Side-chain changes in a minibinder against a 2'-5' RNA ligase

The target, the 2'-5' RNA ligase of Parvarchaeum: MNRYFIAVEIPEKTKEDIFSFFYKKLDKKITGKFVDKEKLHITLLFLGDFEIKKELIDFIKEMKFSIPINIKGIGAFPSIKNPKTIYARVHGNLNEHYEKLCSFLSMKKESNFTPHVTLCRAKQVIDKIDEKEFESNDFSFIADSLHIFNSDFSNYYRII

The starting binder, a 63-residue miniprotein: MEFFFDDDDDAISLAEQLILEVAEDEEDFKEMVEWLREYAKEKGLEEEFKYRERRMKEIYKAV

Predicted starting complex, target first:
Amino acid sequence: MNRYFIAVEIPEKTKEDIFSFFYKKLDKKITGKFVDKEKLHITLLFLGDFEIKKELIDFIKEMKFSIPINIKGIGAFPSIKNPKTIYARVHGNLNEHYEKLCSFLSMKKESNFTPHVTLCRAKQVIDKIDEKEFESNDFSFIADSLHIFNSDFSNYYRII
Amino acid sequence: MEFFFDDDDDAISLAEQLILEVAEDEEDFKEMVEWLREYAKEKGLEEEFKYRERRMKEIYKAV
């Protein structure tokens, strides 16, 4: 069973920065399950058990770009007060690439494509979360390619 | 990006992505989908939830 998704890869330095800043602060505020540092990424599209055709591979490889990405602040669903999931906010214009993928794959475009880095599943809030604590630093890199990953829940495997 | 979910449809879409990213196994996935069902019911978004549930189950391969 395959769980393919298309994503921007986060450089190792930036993954380390995210781990050192967001995880340290959140570990004091919630109990739950944190996404392993090595699995941090910015998803554009989930595919699932999808046939990866050569045409898609070629389309993705031809999408060369250079987009500044800034990771700053947190969000949560359903809310910061009672979170089930917590994510880092991503600032960077990935909309064009998201829309091109949707058009190529004949998939419905979301009206509000919201790039993010999923950090954890929150089980319980043990101390008040102040969003401003997560805005004191930011982390930047240049996104320059998209990749296809396969997930077995334990690990992600880059296919291209 | 906005600090809060101002559009209920947008919140459901993001919740789908978050569930697919954090679910640890099939039981955990089913539990999180039920949380989203209750959220959607409270917000009057049952038709959007049905669509999202179908998509998540297809991607996750849960029955």

The site was a surface of target strands bordered by loops. Binder helix 1 lay across the strands, with Leu14 and Leu18 against target Tyr87, and Glu21 hydrogen-bonded to target Thr43, His116 and Thr118. Helix 2 reached target Phe77, Lys84 and Arg121, while helix 3 met target Phe46, Glu110 and Phe153.

All structures and binding outcomes were computed, with nothing measured at the bench. Each variant was built on, and compared with, the working design, meaning the best design up to that point.

1. Given M1W/A11Y, the binder was predicted to bind the target about as well as before. In helix 1, Ala11 had rested on target Phe77, and the longer tyrosine also reached Pro78 and hydrogen-bonded to the target backbone at Ala76 and Pro78. Trp1, at the binder's tip, found no lasting partner. Binder Glu24 lost its salt bridge to target Lys33, so gains and losses may have cancelled. The starting binder remained the working design.

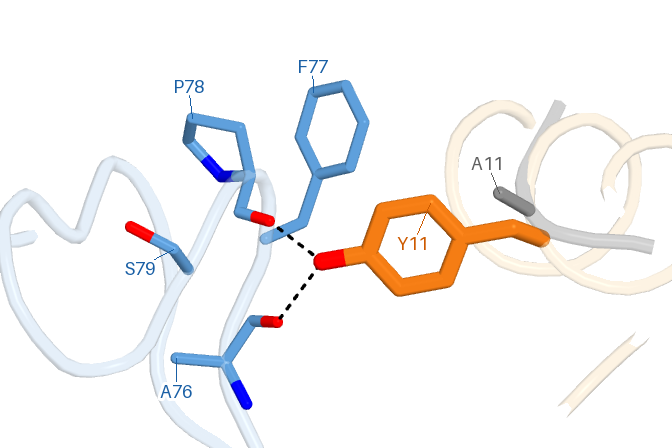
A11Y beside target Ala76, Phe77 and Pro78, with the old side chain gray, the new one orange and target residues blue. Dashes in these pictures mark polar contacts in a single prediction; the text counts only contacts that most of the models share.

2. With S13L/Y60M made, predicted binding was improved. Ser13 in helix 1 had hydrogen-bonded to target Glu110, whereas leucine lay against both Glu110 and Asn112. In helix 3, the flexible Met60 kept the tyrosine's contact with target Phe153 and added Arg3. Broader packing plausibly outweighed the loss of the hydrogen bond and of binder Arg55's salt bridge to Glu110, though neither change was tested alone. Both entered the working design.

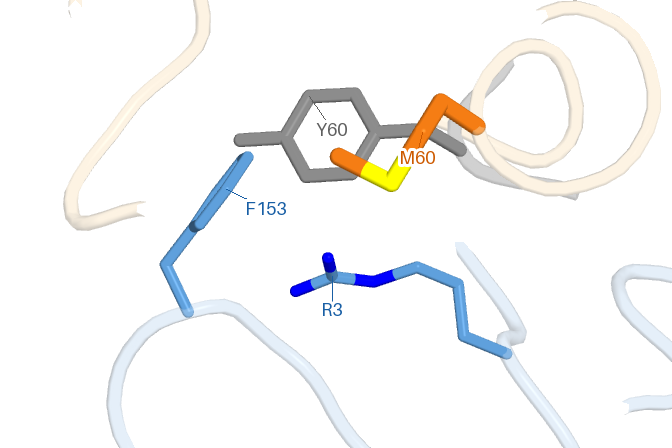
Y60M with target Arg3 and Phe153.

3. For the F4W/A11E variant, the computed strength of binding stayed about level. Binder loop position 4 made no consistent contact with either aromatic side chain. Glu11 lay more fully against target Phe77 than alanine had, but formed no salt bridge. As with tyrosine, extra contact at position 11 came with no evident benefit, and neither change was kept.

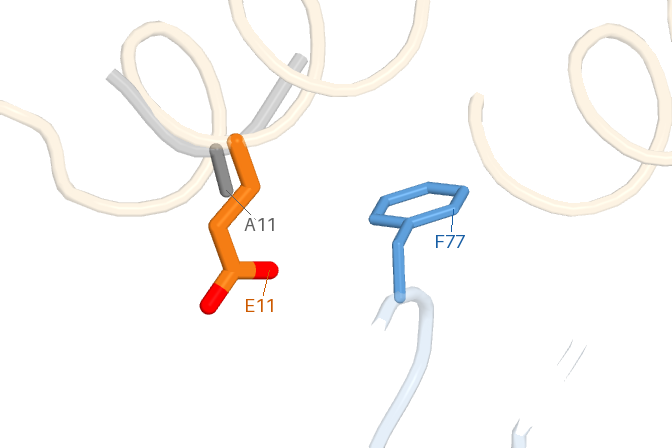
A11E with target Phe77.

4. Given M60I/A62R, the binder was expected to bind the target worse. Ile60 met target Arg3 and Phe153 as methionine had, and Arg62 in the binder's tail reached target Met1, where alanine had lacked a partner. These contacts did not explain the decline. A branched side chain might have fitted less comfortably, or the added charge might have been unwelcome near Arg3. The working design stood.

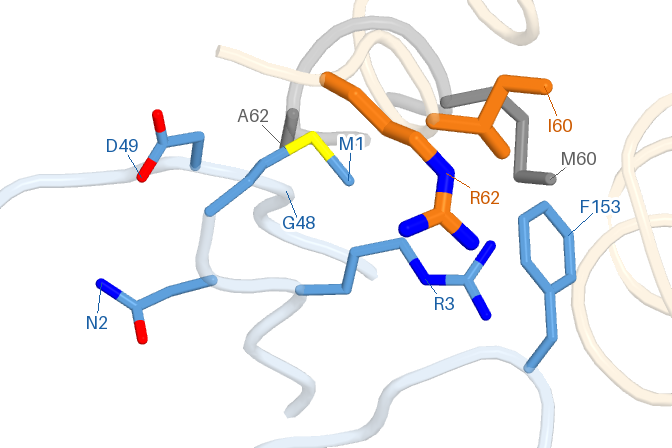
M60I/A62R with target Met1, Arg3, Asp49 and Phe153.

5. With A15V/A23H/R52E made, predicted binding was severely compromised. The binder could not be placed reliably, leaving only the old contacts as clues. Ala15 in helix 1 had sat against target Phe77, Ala23 in the following loop had grazed target Phe153, and Arg52 in helix 3 had formed a salt bridge with target Glu110. Enlarging the alanines could have caused crowding, and the charge reversal could have repelled Glu110. All were discarded.

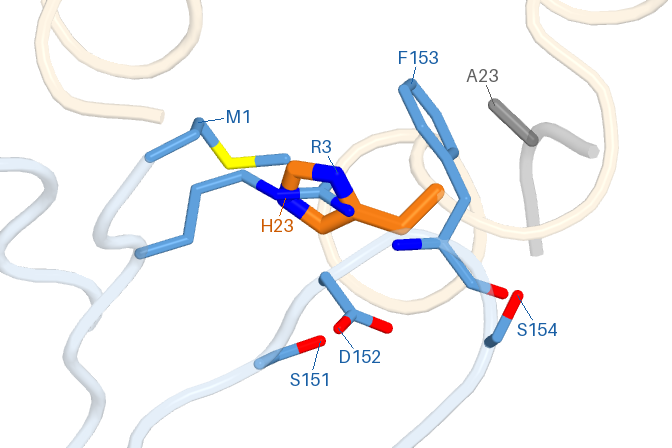
A23H, laid onto the earlier design's pose, with target Arg3, Asp152 and Phe153.

6. For the D10N/M32Q variant, the modelled strength of binding grew. Asn10 in helix 1 stayed against target Asn112, although the aspartate's hydrogen bond was absent in this model. Gln32 in helix 2 largely gave up the methionine's contact with target Arg121, which gained a salt bridge to binder Glu24. Removing a negative charge near the target's Glu110 loop may have helped, as may a more polar setting for Arg121. The pair was carried forward.

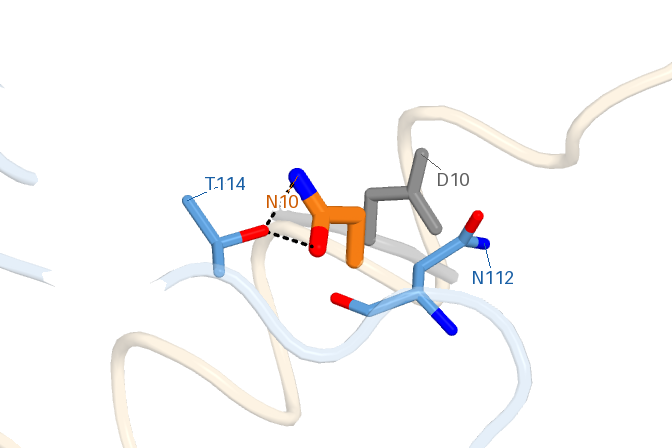
D10N with target Asn112 and Thr114.

7. Given L14H/A23I, the binder was predicted to bind far worse. His14 kept the leucine's contact with target Tyr87 and also met His116, while Ile23 lay on target Phe153 as alanine had. Binder Ile59 left target Gly48, but the contacts alone hardly explained so large a drop. Burying a polar ring in place of leucine, or putting a branched residue in the loop, may have been costly. Neither change was retained.

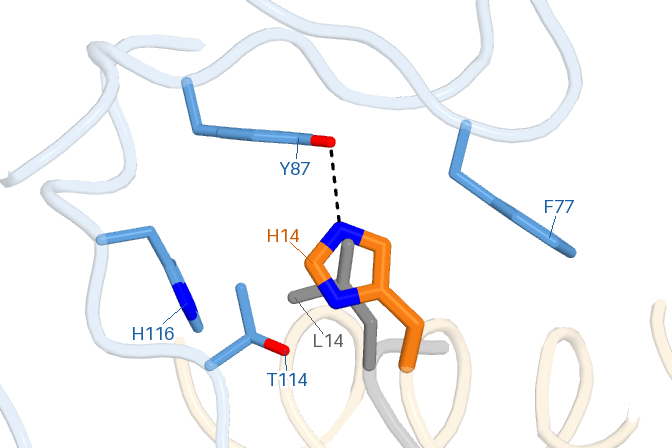
L14H among target Phe77, Tyr87, Thr114 and His116.

8. With D25S/W35Y/K61G made, computed binding was improved. In helix 2, Tyr35 preserved the tryptophan's contacts with target Phe77 and Lys84, though not Pro78. Loop residue Ser25 only brushed target Phe153, like the aspartate before it, and Gly61 in the tail gave up the lysine's salt bridge to target Asp49. Binder Glu21 gained a backbone hydrogen bond with target Tyr156. Smaller side chains perhaps let the binder settle better, but no single change could be credited. All three joined the working design.

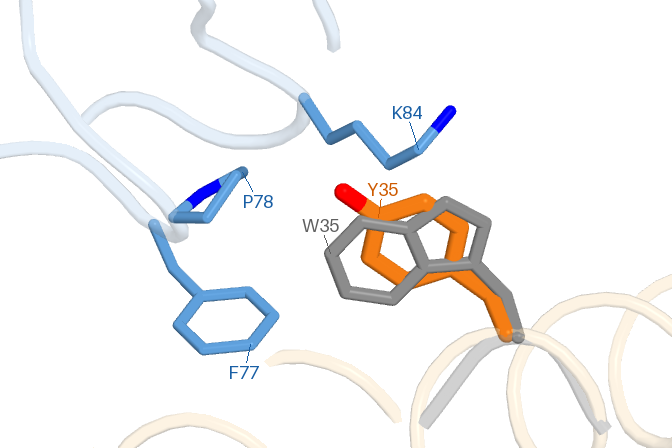
W35Y with target Phe77, Pro78 and Lys84.

9. For the L14T/S25Y variant, the predicted strength of binding shrank sharply, and no dependable complex emerged. Binder Leu14 had covered target Tyr87 and His116, and threonine is shorter, more polar and less suited to a helix. Together with the histidine result, this suggested a need for a sizeable nonpolar residue there, although the bulky Tyr25, replacing a serine at the edge of target Phe153, could also have been responsible. The variant was dropped.

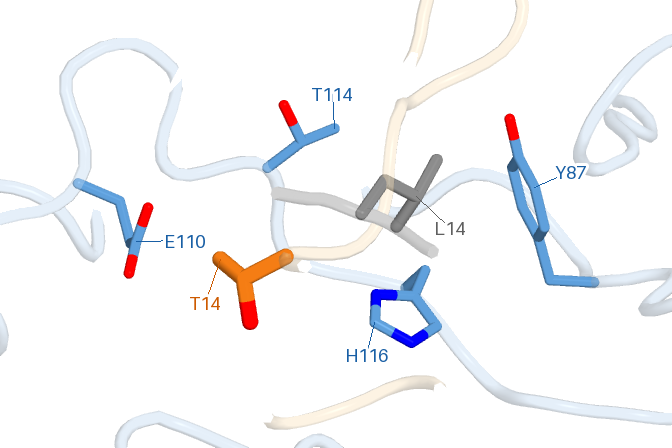
L14T with target Tyr87, Thr114 and His116.

10. Given L13I/E21R/Y39K, the binder was expected to bind much worse, and its position on the target became uncertain. Binder Glu21 had hydrogen-bonded to target Thr43, His116 and Thr118. Arginine is longer, oppositely charged and a hydrogen-bond donor, so it probably could not replace that acceptor. The other changes put at risk Leu13's fit against target Glu110 and Asn112, and Tyr39's against target Phe77 and Pro78. None was adopted.

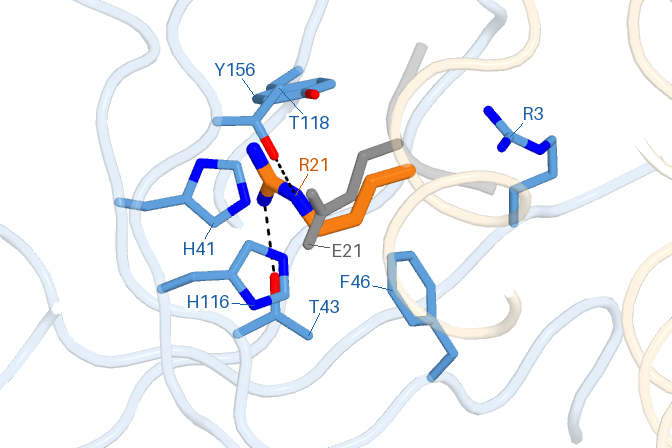
E21R among target Thr43, Phe46, His116, Thr118 and Tyr156.

11. With A23P/R52H made, modelled binding was badly compromised. Pro23 added target Phe46 to the alanine's contact with Phe153, but the shorter His52 lost the arginine's salt bridge to target Glu110. The whole binder shifted, taking its Leu14 off target Tyr87 and His116 and bringing its Glu16 near the like charge of Glu110. A local gain in contact thus seemed to come at the expense of the central packing. The working design was unchanged.

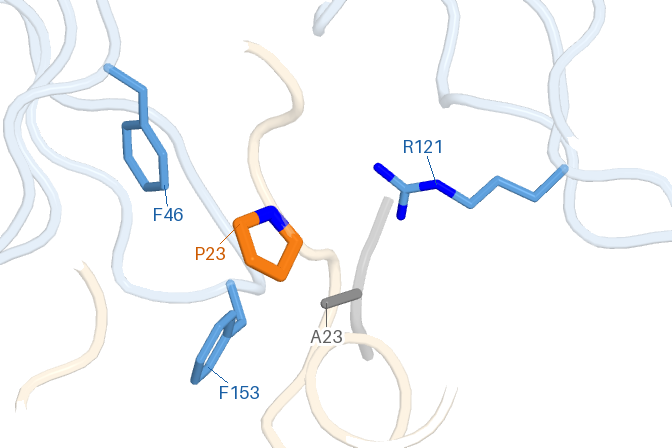
A23P with target Phe46, Arg121 and Phe153.

12. For the D9P/A23P variant, the computed strength of binding fell steeply, with no trustworthy bound arrangement. Asp9, early in helix 1, had only skimmed target Asn112, and Ala23 had leaned on target Phe153. Proline restricts the backbone and lacks an amide hydrogen, so distortion at either end of the helix seemed likelier than the loss of an important contact. Both prolines were set aside.

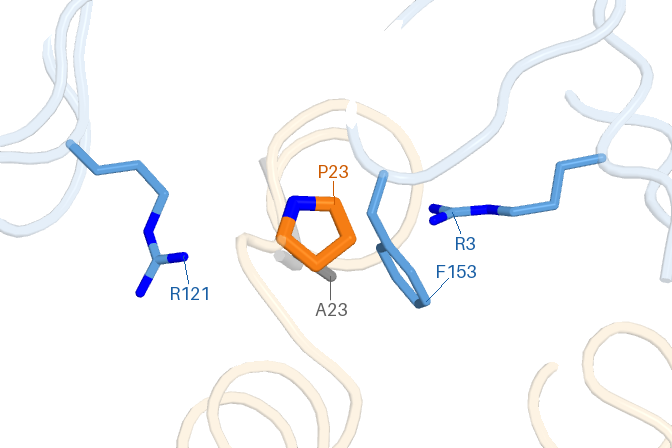
A23P with target Arg3, Arg121 and Phe153.

13. Given Q17N/A23P, the binder was predicted to bind far worse, and its new contacts could not be read with confidence. Gln17 in helix 1 had spanned target Phe46 and His116, which the shorter asparagine might not reach. Pro23 was the common suspect across three heavy losses, although it was never tried alone. The working design kept Gln17 and Ala23.

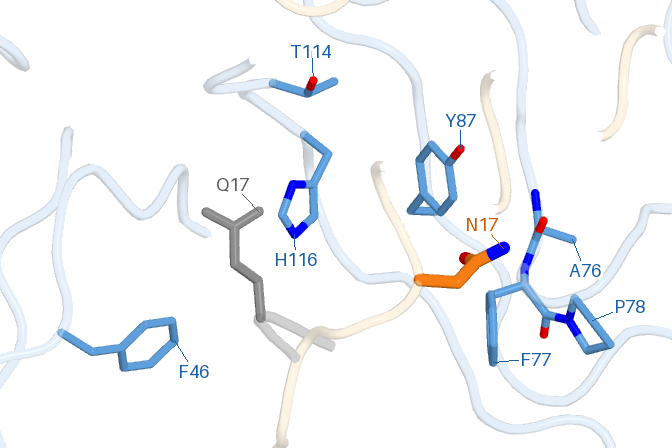
Q17N, laid onto the earlier design's pose, with target Phe46, Tyr87 and His116.

14. With Y51H/E58L made, predicted binding was essentially untouched. Both positions lay in helix 3. Tyr51 had rested against target Lys108, whereas histidine made only glancing contact with target Glu110, and position 58 had no regular partner before or after. The contact with Lys108 therefore appeared dispensable. With no gain, the changes were not kept.

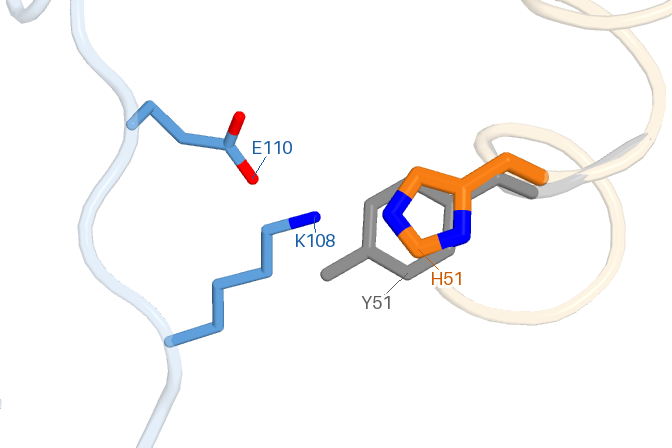
Y51H with target Lys108 and Glu110.

15. For the L18M/E26K variant, the modelled strength of binding persisted. Met18 in helix 1 covered target Thr85, Tyr87 and Thr118 just as leucine had, suggesting that this patch accepted another nonpolar chain of similar size. Position 26 in helix 2 remained at the fringe of target Phe153 despite its reversed charge. Binder Tyr51 gained a hydrogen bond to target Glu110 without evident benefit, and the working design stayed as it was.

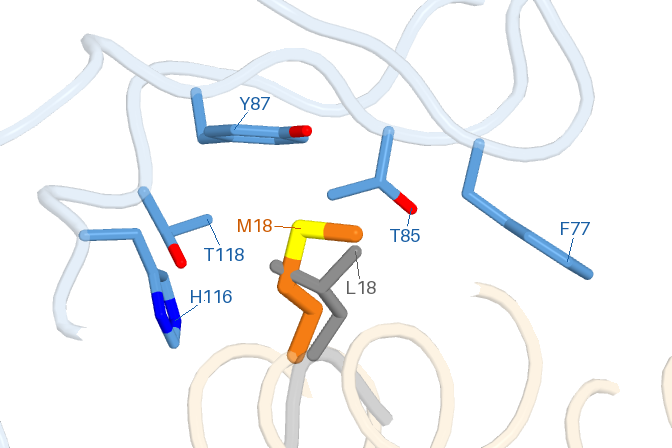
L18M with target Thr85, Tyr87 and Thr118.

16. Given D28Y/R52N, the binder was expected to bind much worse. Asp28 in helix 2 had formed a salt bridge with target Arg121, and tyrosine kept contact but offered no charge. Asn52 likewise lost the salt bridge to target Glu110. Removing charge pairing on both flanks of helix 1 was the likely cause, and a new hydrogen bond from binder Arg55 to the backbone of target Phe46 did not make up for it. The variant was discarded.

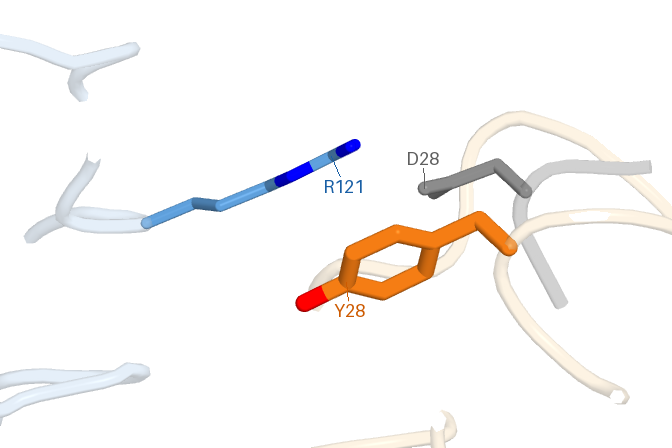
D28Y with target Arg121.

17. With V22Y/S25D made, computed binding was greatly compromised. Val22, at the end of helix 1, had touched target Arg121. Tyrosine also reached target Val35 and made backbone hydrogen bonds with target Lys33 and Arg121, while Asp25, like serine, scarcely met target Phe153. The richer contacts did not account for the loss. The ring may have strained the fit, or restoring Asp25 may have undone part of an earlier gain. Neither change was kept.

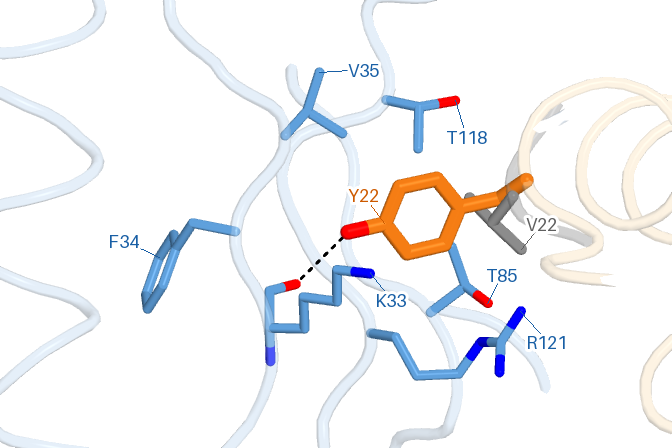
V22Y with target Lys33, Val35 and Arg121.

The best design overall was variant 8, which carried D10N/S13L/D25S/M32Q/W35Y/Y60M/K61G relative to the start. It was predicted to bind far better than the starting binder, with a confidently modelled interface.

Its sequence: MEFFFDDDDNAILLAEQLILEVAESEEDFKEQVEYLREYAKEKGLEEEFKYRERRMKEIMGAV

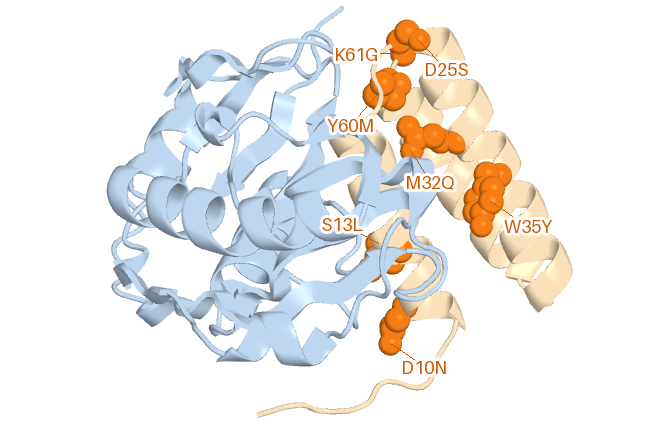
The final complex, with the target pale blue, the binder pale orange and the side chains that differ from the start as orange spheres.

Because changes always came in groups, the preferences of single positions remained inferences. The predictions favored an interface centered on binder helix 1, with leucine at 14 against target Tyr87 and His116, leucine or methionine at 18, and glutamate at 21 bonded to target Thr43, His116 and Thr118. On the flanks they favored complementary charges, with binder Asp28 facing target Arg121 and binder Arg52 facing target Glu110. The best design also set tyrosines 35 and 39 on target Phe77, the uncharged Asn10 and Leu13 by target Asn112, and Met60 against target Arg3 and Phe153.

Around the end of helix 1, the predictions favored compact residues, namely Val22, Ala23 and Ser25. They went against variants with bulk or proline in that turn, polar replacements for Leu14, a reversed charge at 21, or broken salt bridges at 28 and 52. Added contacts alone were a poor guide to predicted binding.